Scientist: A charged aspartate sits on a helix of this target, right beside an isoleucine and near a leucine. The protein is a DUF7668 domain-containing protein from Pseudoalteromonas, possibly just one domain of it, and the binder is a nanobody, numbered sequentially along its chain.

The target sequence is MDAIKDIENEHPIASHWRPIIKRAVDAFSQNDFGLSTPIENIKPIPVDIALANKSYVSDYGEVLISLPEDTWETSCARWMGDYWQIIVDLFTENEGRSDLVLNGRVMVKNGNISLEIGLIYVP

The starting nanobody is QVQLVESGGGLVQAGGSLRLSCAASGSRLRVILNGWYRQAPGKQRELVATINLRGYTGYADSVKGRFTISRDNAKNTVYLQMNSLKPEDTAVYYCRHYLADRGDIFDYWGQGTQVTVSS

Backbone model:
């Protein structure tokens, strides 16, 4: 499950990206939408993005939980020419699989992964 | 190709009101989050108000109870009603939209509109 550079189709999220994404969502599940403690391979989250995500999840009315393995069956990546756009299906305490997704971007430079956290929202 | 145009700024006396508008053109994309931001001289740009696609709003503490964000989806326009204006509200106000397009999210900023509140 390597990253696939295919501008026309969505593909599964690369296996070696999954632990990085899990760490971000674990922090969000503990109400840390700003990643107050930096996480390796994750870009600092702009304050406005962090506040927007915190507000959106609060307004949604559920509590995010750690990503189960089921998310990797439906979450996807798309090559955009110089980065991958990712969509990660989020899970909540009372729903399990929720309507929420996390948008993000992955860049790879010199073999190093850089995850840019985007918005949490209902598609 | 997407353009955001703010309007409604200007000079107003303290205690007065202004209504800012942010009209989007060139977009048929789904708006995920709308926001108003402001930047006073020598300060960082700060979030003022947000409205998400479900209609829920958030406000900076400094404007709660005085400012109201709203959206007219049919007109693709977001508004900021600013009441009880204070000199410290003086800033350039920017709208920002997050738009979804085929699994990606793009953000756009308007050009900004000046709001000046005189004492």
């Amino acid at each position: 499950m390597d990253a696939i550079k295919d501008i026309e189709n969505e593909h599964p999220i690369a296996s070696h990206w999954r632990p990085i994404i899990k760490r971000a969502v674990d922090a969000f599940s503990q109400n840390d939408f700003g990643l107050s403690t930096p996480i390796e391979n994750i870009k600092p989250i702009p304050v406005d993005i962090a506040l927007a995500n915190k507000s959106y999840v609060s307004d949604y009315g559920e509590v995010l939980i750690s990503l189960p393995e089921d998310t990797w069956e439906t979450s996807c990546a798309r090559w955009m020419g110089d980065y991958w756009q990712i969509i990660v299906d989020l899970f909540t305490e009372n729903e399990g699989r929720s309507d929420l997704v996390l948008n993000g971007r992955v860049m790879v430079k010199n073999g190093n992964i850089s995850l840019e956290i985007g918005l949490i929202y209902v598609p | 190709q997407v353009q955001l145009v703010e309007s409604g700024g200007g000079l107003v006396q303290a205690g007065g009101s202004l209504r800012l508008s942010c009209a989007a053109s060139g977009s048929r994309l789904r708006v995920i989050l709308n926001g108003w931001y402001r930047q006073a001289p020598g300060k960082q740009r700060e979030l003022v108000a947000t409205i998400n696609l479900r209609g829920y709003t958030g406000y900076a503490d400094s404007v709660k109870g005085r400012f109201t964000i709203s959206r007219d989806n049919a007109k693709n326009t977001v508004y900021l009603q600013m009441n009880s204006l204070k000199p410290e509200d003086t800033a350039v106000y920017y709208c920002r939209h997050y738009l979804a397009d085929r699994g990606d999210i793009f953000d756009y900023w308007g050009q900004g509109t000046q709001v000046t509140v005189s004492s």

How do they meet?

Colleague: All the structures and outcomes here come from computation, with nothing measured in an experiment. That aspartate, target D48, forms a salt bridge with binder R96. The binder's CDR2 loop lies against helical target residues Y56 and D59, while CDR1 and CDR3 meet the strand residues L119 and Y121. CDR3 also reaches target Q85, N103 and R105.

Scientist: What does the first trial, I105D in CDR3, do?

Colleague: It is predicted to be severely damaging. Binder I105 rests against target N103, L119 and Y121, and its backbone hydrogen-bonds to target R105. With aspartate, the model cannot place the binder reliably. A charge is probably a poor replacement for a hydrocarbon side chain on this largely nonpolar patch, so I105 stays.

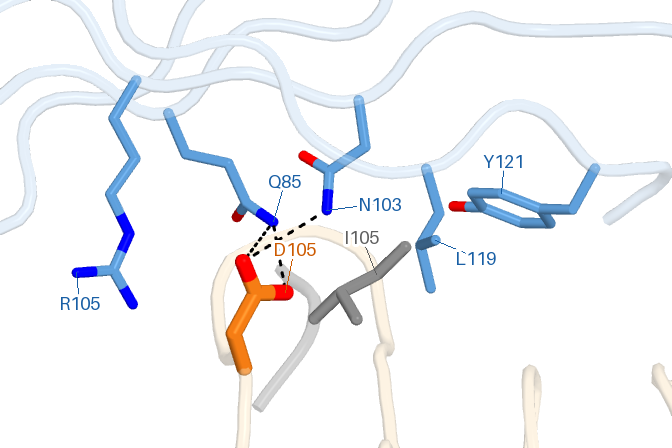
I105D is shown with the old side chain in gray, the new one in orange, and target residues including N103, L119 and Y121 in blue. Dashes in these pictures mark polar contacts in a single prediction; the text goes by what most predictions agree on, which may be fewer bonds.

Scientist: And N52L, in CDR2?

Colleague: That design is less likely to bind, by the model. Binder N52 lies against target Y56 and hydrogen-bonds to target D59. Leucine has no polar group on its side chain, which may matter here, but the complex is too uncertain to show what it does instead.

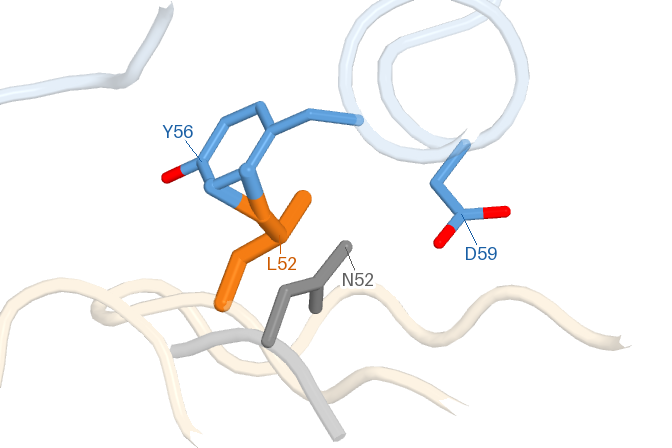
N52L is shown with target Y56 and D59.

Scientist: How does Y98I in CDR3 fare?

Colleague: It is predicted to be very damaging. Binder Y98 contacts target I49 and L119, and no dependable arrangement emerges with isoleucine. Being hydrophobic is evidently not enough: a broad ring may be needed to span those two residues.

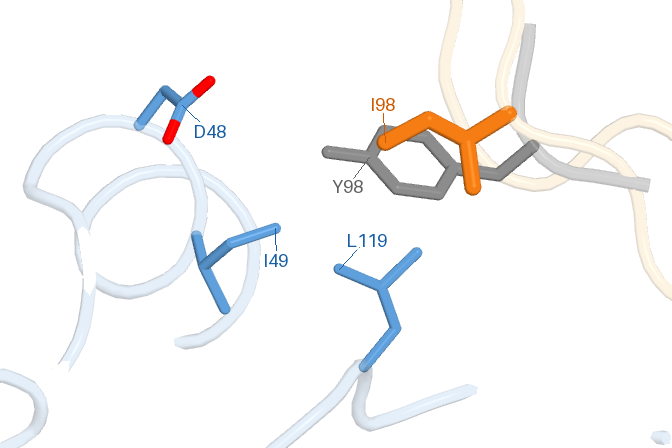
Y98I is shown with target D48, I49 and L119.

Scientist: What about A100I, in the same loop?

Colleague: This substitution is predicted to be advantageous, and it is carried forward. Both alanine and isoleucine only graze target Y121, so the contacts do not explain the gain. A larger nonpolar group near that ring is chemically reasonable, though that is only an inference.

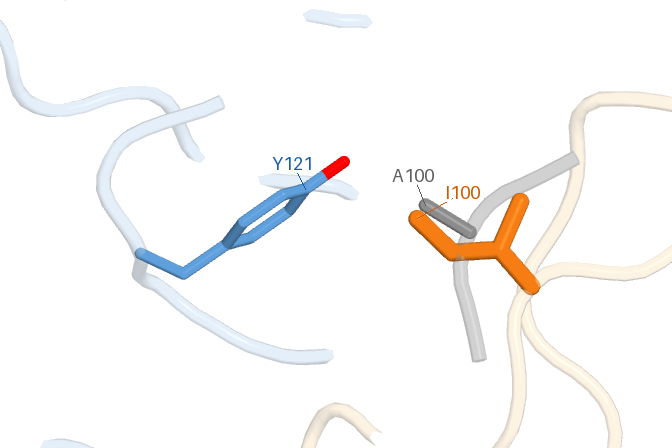
A100I is shown with target Y121.

Scientist: With I100 in place, what does D104L in CDR3 do?

Colleague: It makes the design far less likely to bind, by the model. Binder D104 forms a salt bridge with target R105 and hydrogen bonds with target Y83, Q85 and N103. Leucine is similar in size but lacks the carboxylate, and the binder's position becomes uncertain. This polar cluster seems to need a charged partner.

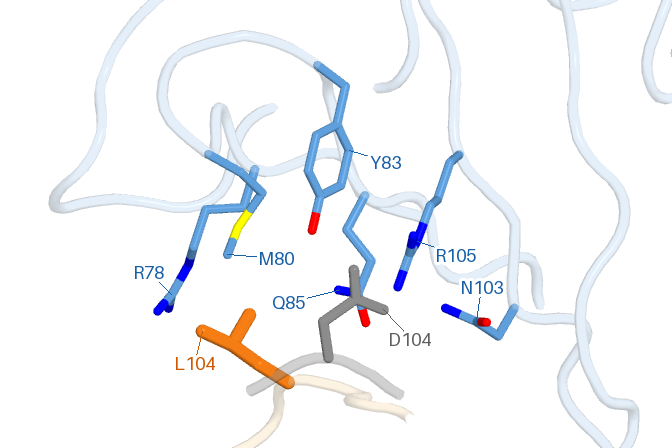
D104L is shown with target residues including Y83, Q85, N103 and R105.

Scientist: And G58F, in CDR2?

Colleague: It is predicted to be advantageous. Binder G58 has no side chain and only brushes target S55, whereas phenylalanine reaches target L51. Covering that helical leucine with a ring plausibly adds hydrophobic contact. The best design so far now carries I100 and F58.

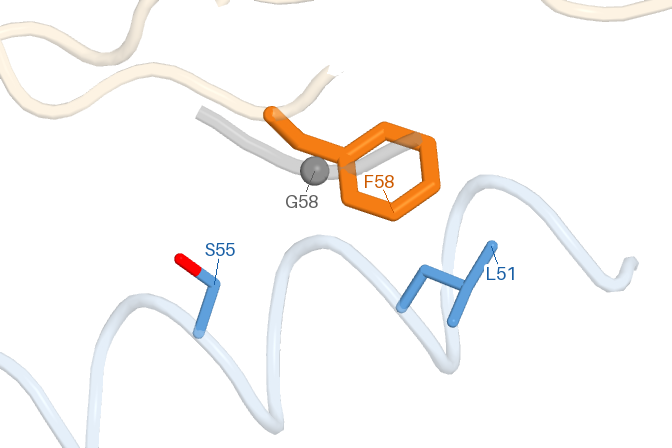
G58F is shown with target L51 and S55.

Scientist: What happens with R96Y+F106Y, both in CDR3?

Colleague: The pair is predicted to be highly damaging. Binder R96 supplies the salt bridge to target D48, while binder F106 is only marginally in touch with target Y83 and R105. The variant has no reliable placement. Losing the positive charge is the obvious suspect, but this trial cannot separate the substitutions.

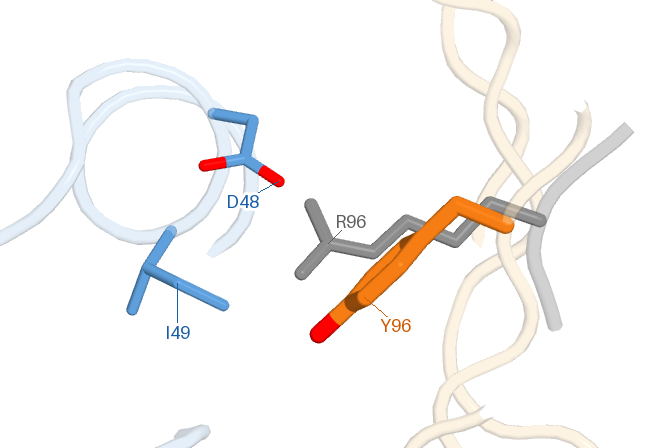
R96Y is shown with target D48 and I49.

Scientist: How about R102S, also in CDR3?

Colleague: By the model, it leaves the design less likely to bind. Binder R102 skims target R78 and M80, and the serine variant makes a backbone hydrogen bond to R78. Removing a positive charge near another arginine might seem helpful, so the contacts do not account for this result. R102 is kept.

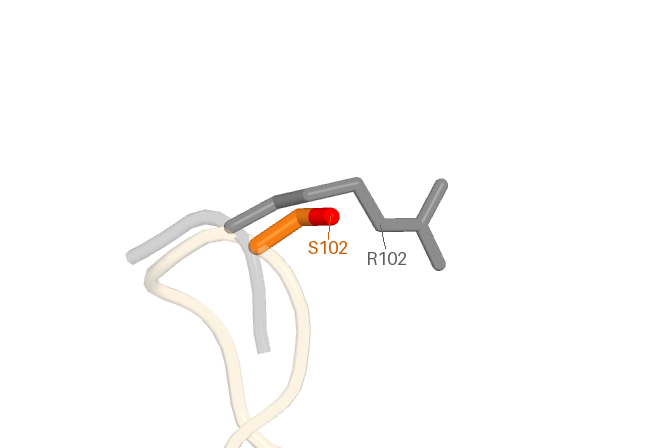
R102S is shown, with no target residue near enough to be drawn.

Scientist: Back in CDR2, what does N52F do?

Colleague: It is predicted to be strongly damaging. In the best design so far, binder N52 has only faint contact with target Y56 and D59, yet phenylalanine leaves the complex ill defined. Since leucine also loses here, the position may suit a compact polar residue better than a bulkier hydrophobic one.

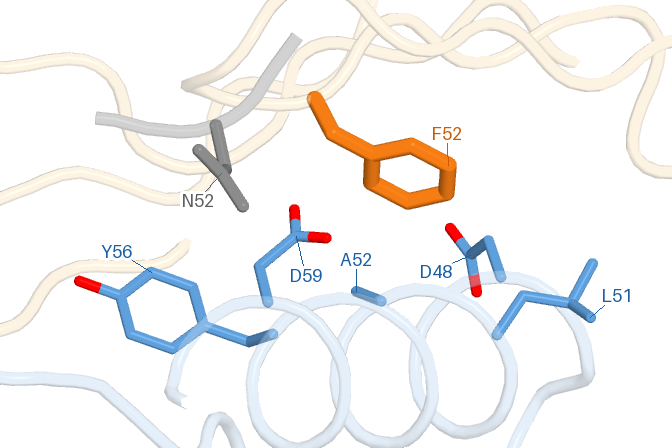
N52F is shown with target residues including A52, Y56 and D59.

Scientist: And I32M+D104L, pairing CDR1 with CDR3?

Colleague: That design is much less likely to bind, by the model. Binder M32 sits against target L119 and Y121, just as isoleucine does. Binder L104 touches target M80 and Q85 but gives up the salt bridge to R105 and the hydrogen bonds to Y83 and N103. The backbone bond to target Q85 also moves from binder G103 to I105. D104L is predicted to be very damaging alone, so it could explain the loss without any contribution from methionine.

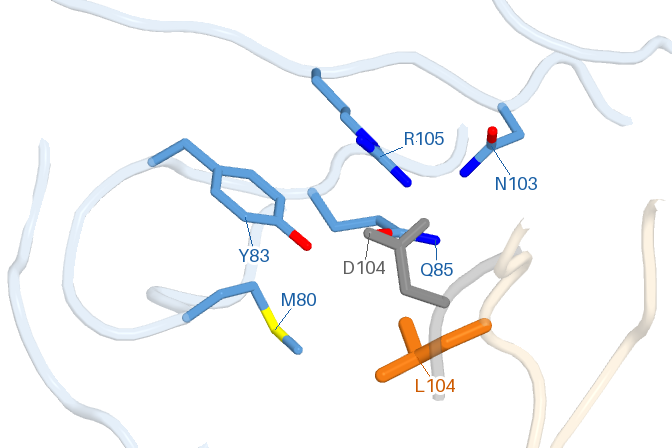
D104L is shown with target M80, Y83, Q85, N103 and R105.

Scientist: What does the model make of I100L?

Colleague: It is predicted to be damaging. In this background binder I100 leans on target Y121, and leucine does too. The differences lie nearby: binder I32 loses target Y121 and binder D104 loses its hydrogen bond to target N103, although the backbone of binder G103 gains one there. Isoleucine branches closer to the backbone, which may hold the loop in a more suitable shape, and it stays.

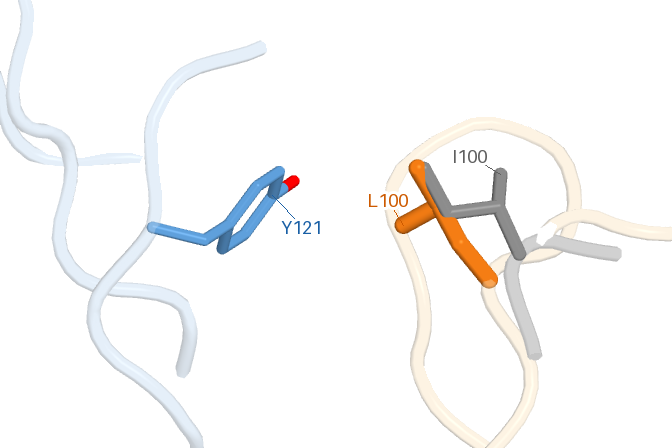
I100L is shown with target Y121.

Scientist: How does R54N+Y98W, across CDR2 and CDR3, turn out?

Colleague: Together they are predicted to be advantageous, and both join the best design so far. Binder R54 rests on target Y56, whereas N54 hydrogen-bonds to it. Binder W98 gives up the hydrogen bond that tyrosine makes to target D48 in this background, but lies against D48 as well as I49 and L119. The larger ring may cover that surface better, though this trial alone cannot assign the credit.

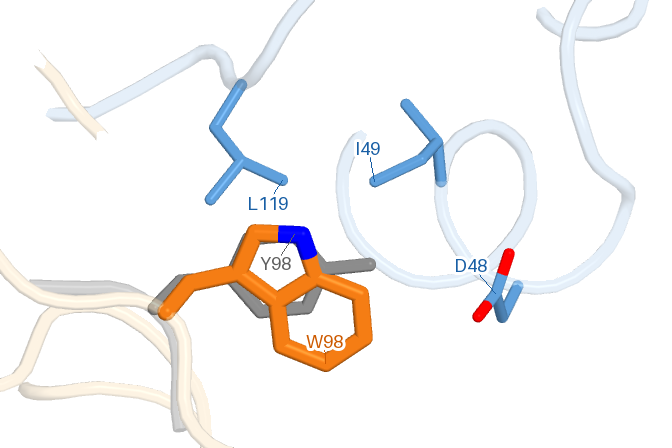
Y98W is shown with target D48, I49 and L119.

Scientist: What does I105D do in this new background?

Colleague: Again it is predicted to be severely damaging. Binder I105 still contacts target N103, L119 and Y121, and the aspartate version cannot be positioned with confidence. The substitutions gathered elsewhere do not appear to compensate for putting a charge here.

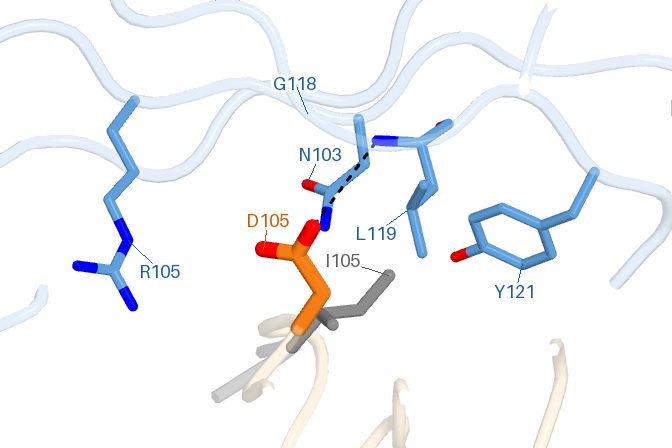
I105D is shown with target residues including N103, R105, L119 and Y121.

Scientist: And W98Y, which restores the tyrosine while keeping N54?

Colleague: The design becomes far less likely to bind, by the model. Tyrosine touches the same target residues and even hydrogen-bonds to D48. However, binder L33 loses target L119, and binder D104 loses its hydrogen bonds to target Q85 and N103 while gaining contact with Y83. Binder R102 also comes close to the like-charged target R78. This isolates a predicted benefit of tryptophan, perhaps through how it seats the surrounding loops, and leaves the value of N54 unresolved.

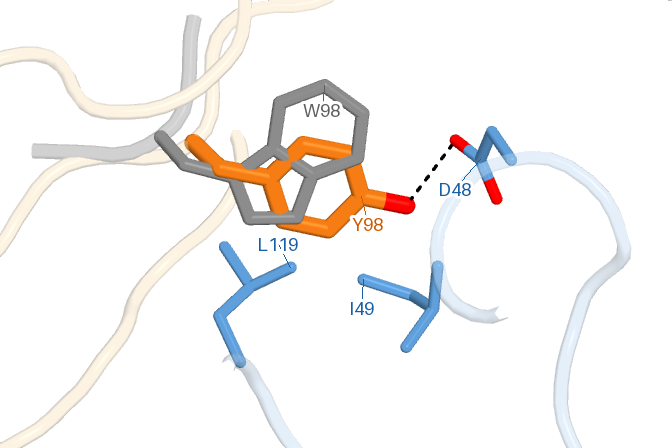
W98Y is shown with target D48, I49 and L119.

Scientist: What comes of N52L+I105D?

Colleague: The combination is predicted to be very damaging. The binder shifts, with its L52 against target A52 and Y56. Its D105 hydrogen-bonds to target Q85 and keeps N103, but leaves L119 and Y121. New backbone bonds form to target Y56, while binder L33, Y37 and Y56 lose their contacts with target A52, D48 and D59, respectively. Each substitution also loses alone, and the new contacts do not rescue the pair.

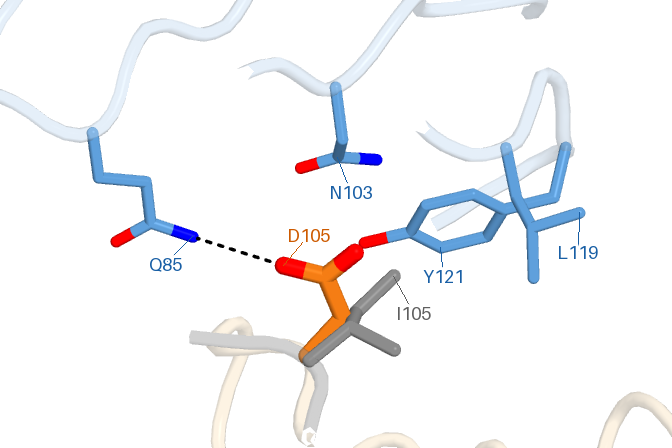
I105D is shown with target Q85, N103, L119 and Y121.

Scientist: And I32M+I105D?

Colleague: By the model, this design is much less likely to bind. Binder M32 retains target L119 and Y121, but binder D105 keeps only the backbone bond to target R105. The binder moves, its N52 leaving target Y56 and its D104 leaving target Q85. That fits the loss from I105D alone, and says little about methionine itself.

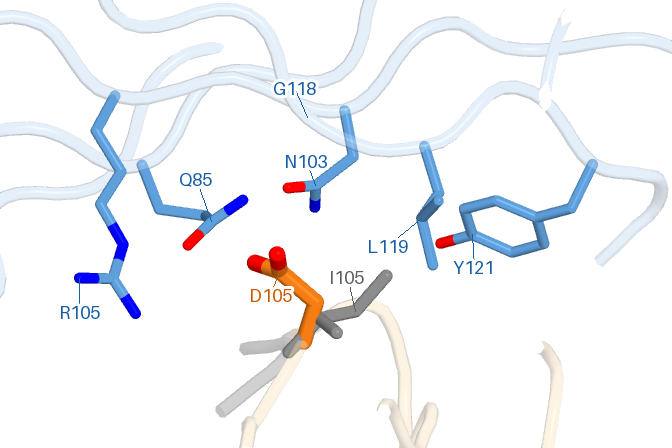
I105D is shown with target residues including Q85, N103, R105, L119 and Y121.

Scientist: What about F58Y in CDR2?

Colleague: It is predicted to be tolerated, with essentially no change. Either ring sits against target L51, suggesting that the ring does the work and the hydroxyl adds little. F58 is retained.

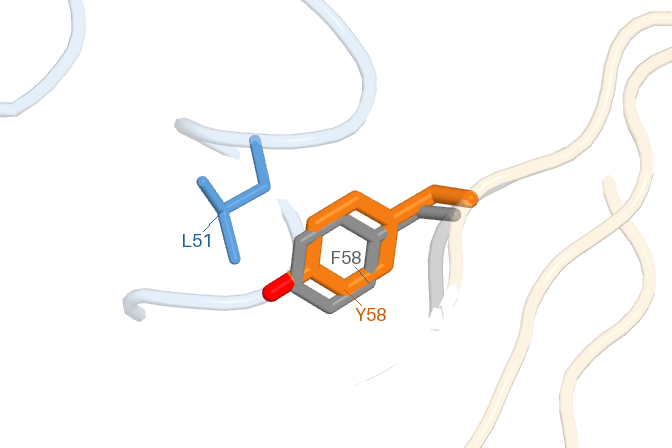
F58Y is shown with target L51.

Scientist: Which design comes out best overall?

Colleague: The one carrying R54N+G58F+Y98W+A100I. Its interface is modelled with confidence, and it is far more likely to bind than the starting nanobody, by the model.

Its sequence is QVQLVESGGGLVQAGGSLRLSCAASGSRLRVILNGWYRQAPGKQRELVATINLNGYTFYADSVKGRFTISRDNAKNTVYLQMNSLKPEDTAVYYCRHWLIDRGDIFDYWGQGTQVTVSS

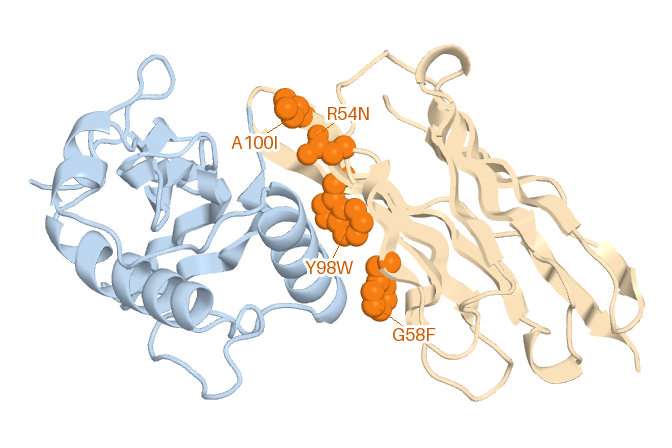
The final complex is shown with the target in pale blue, the binder in pale orange, and the side chains that differ from the start as orange spheres.

Scientist: So what does this target want from a binder?

Colleague: The predictions favor a CDR3 that matches nonpolar and polar surfaces side by side. That means tryptophan at binder position 98 across target D48, I49 and L119, isoleucine at 105 against target L119 and Y121, and aspartate at 104 facing target R105 and its polar neighbors. They also favor isoleucine over alanine or leucine at 100, and arginine over serine at 102, for less clear reasons. Binder R96 is worth keeping opposite target D48, although it is never changed alone.

In CDR2, they favor an aromatic ring at 58 to cover target L51, and a compact polar asparagine at 52 beside target Y56. They argue against a negative charge at binder 105, a hydrophobic replacement at 104 or 52, and a smaller side chain at 98, even one that offers an extra hydrogen bond.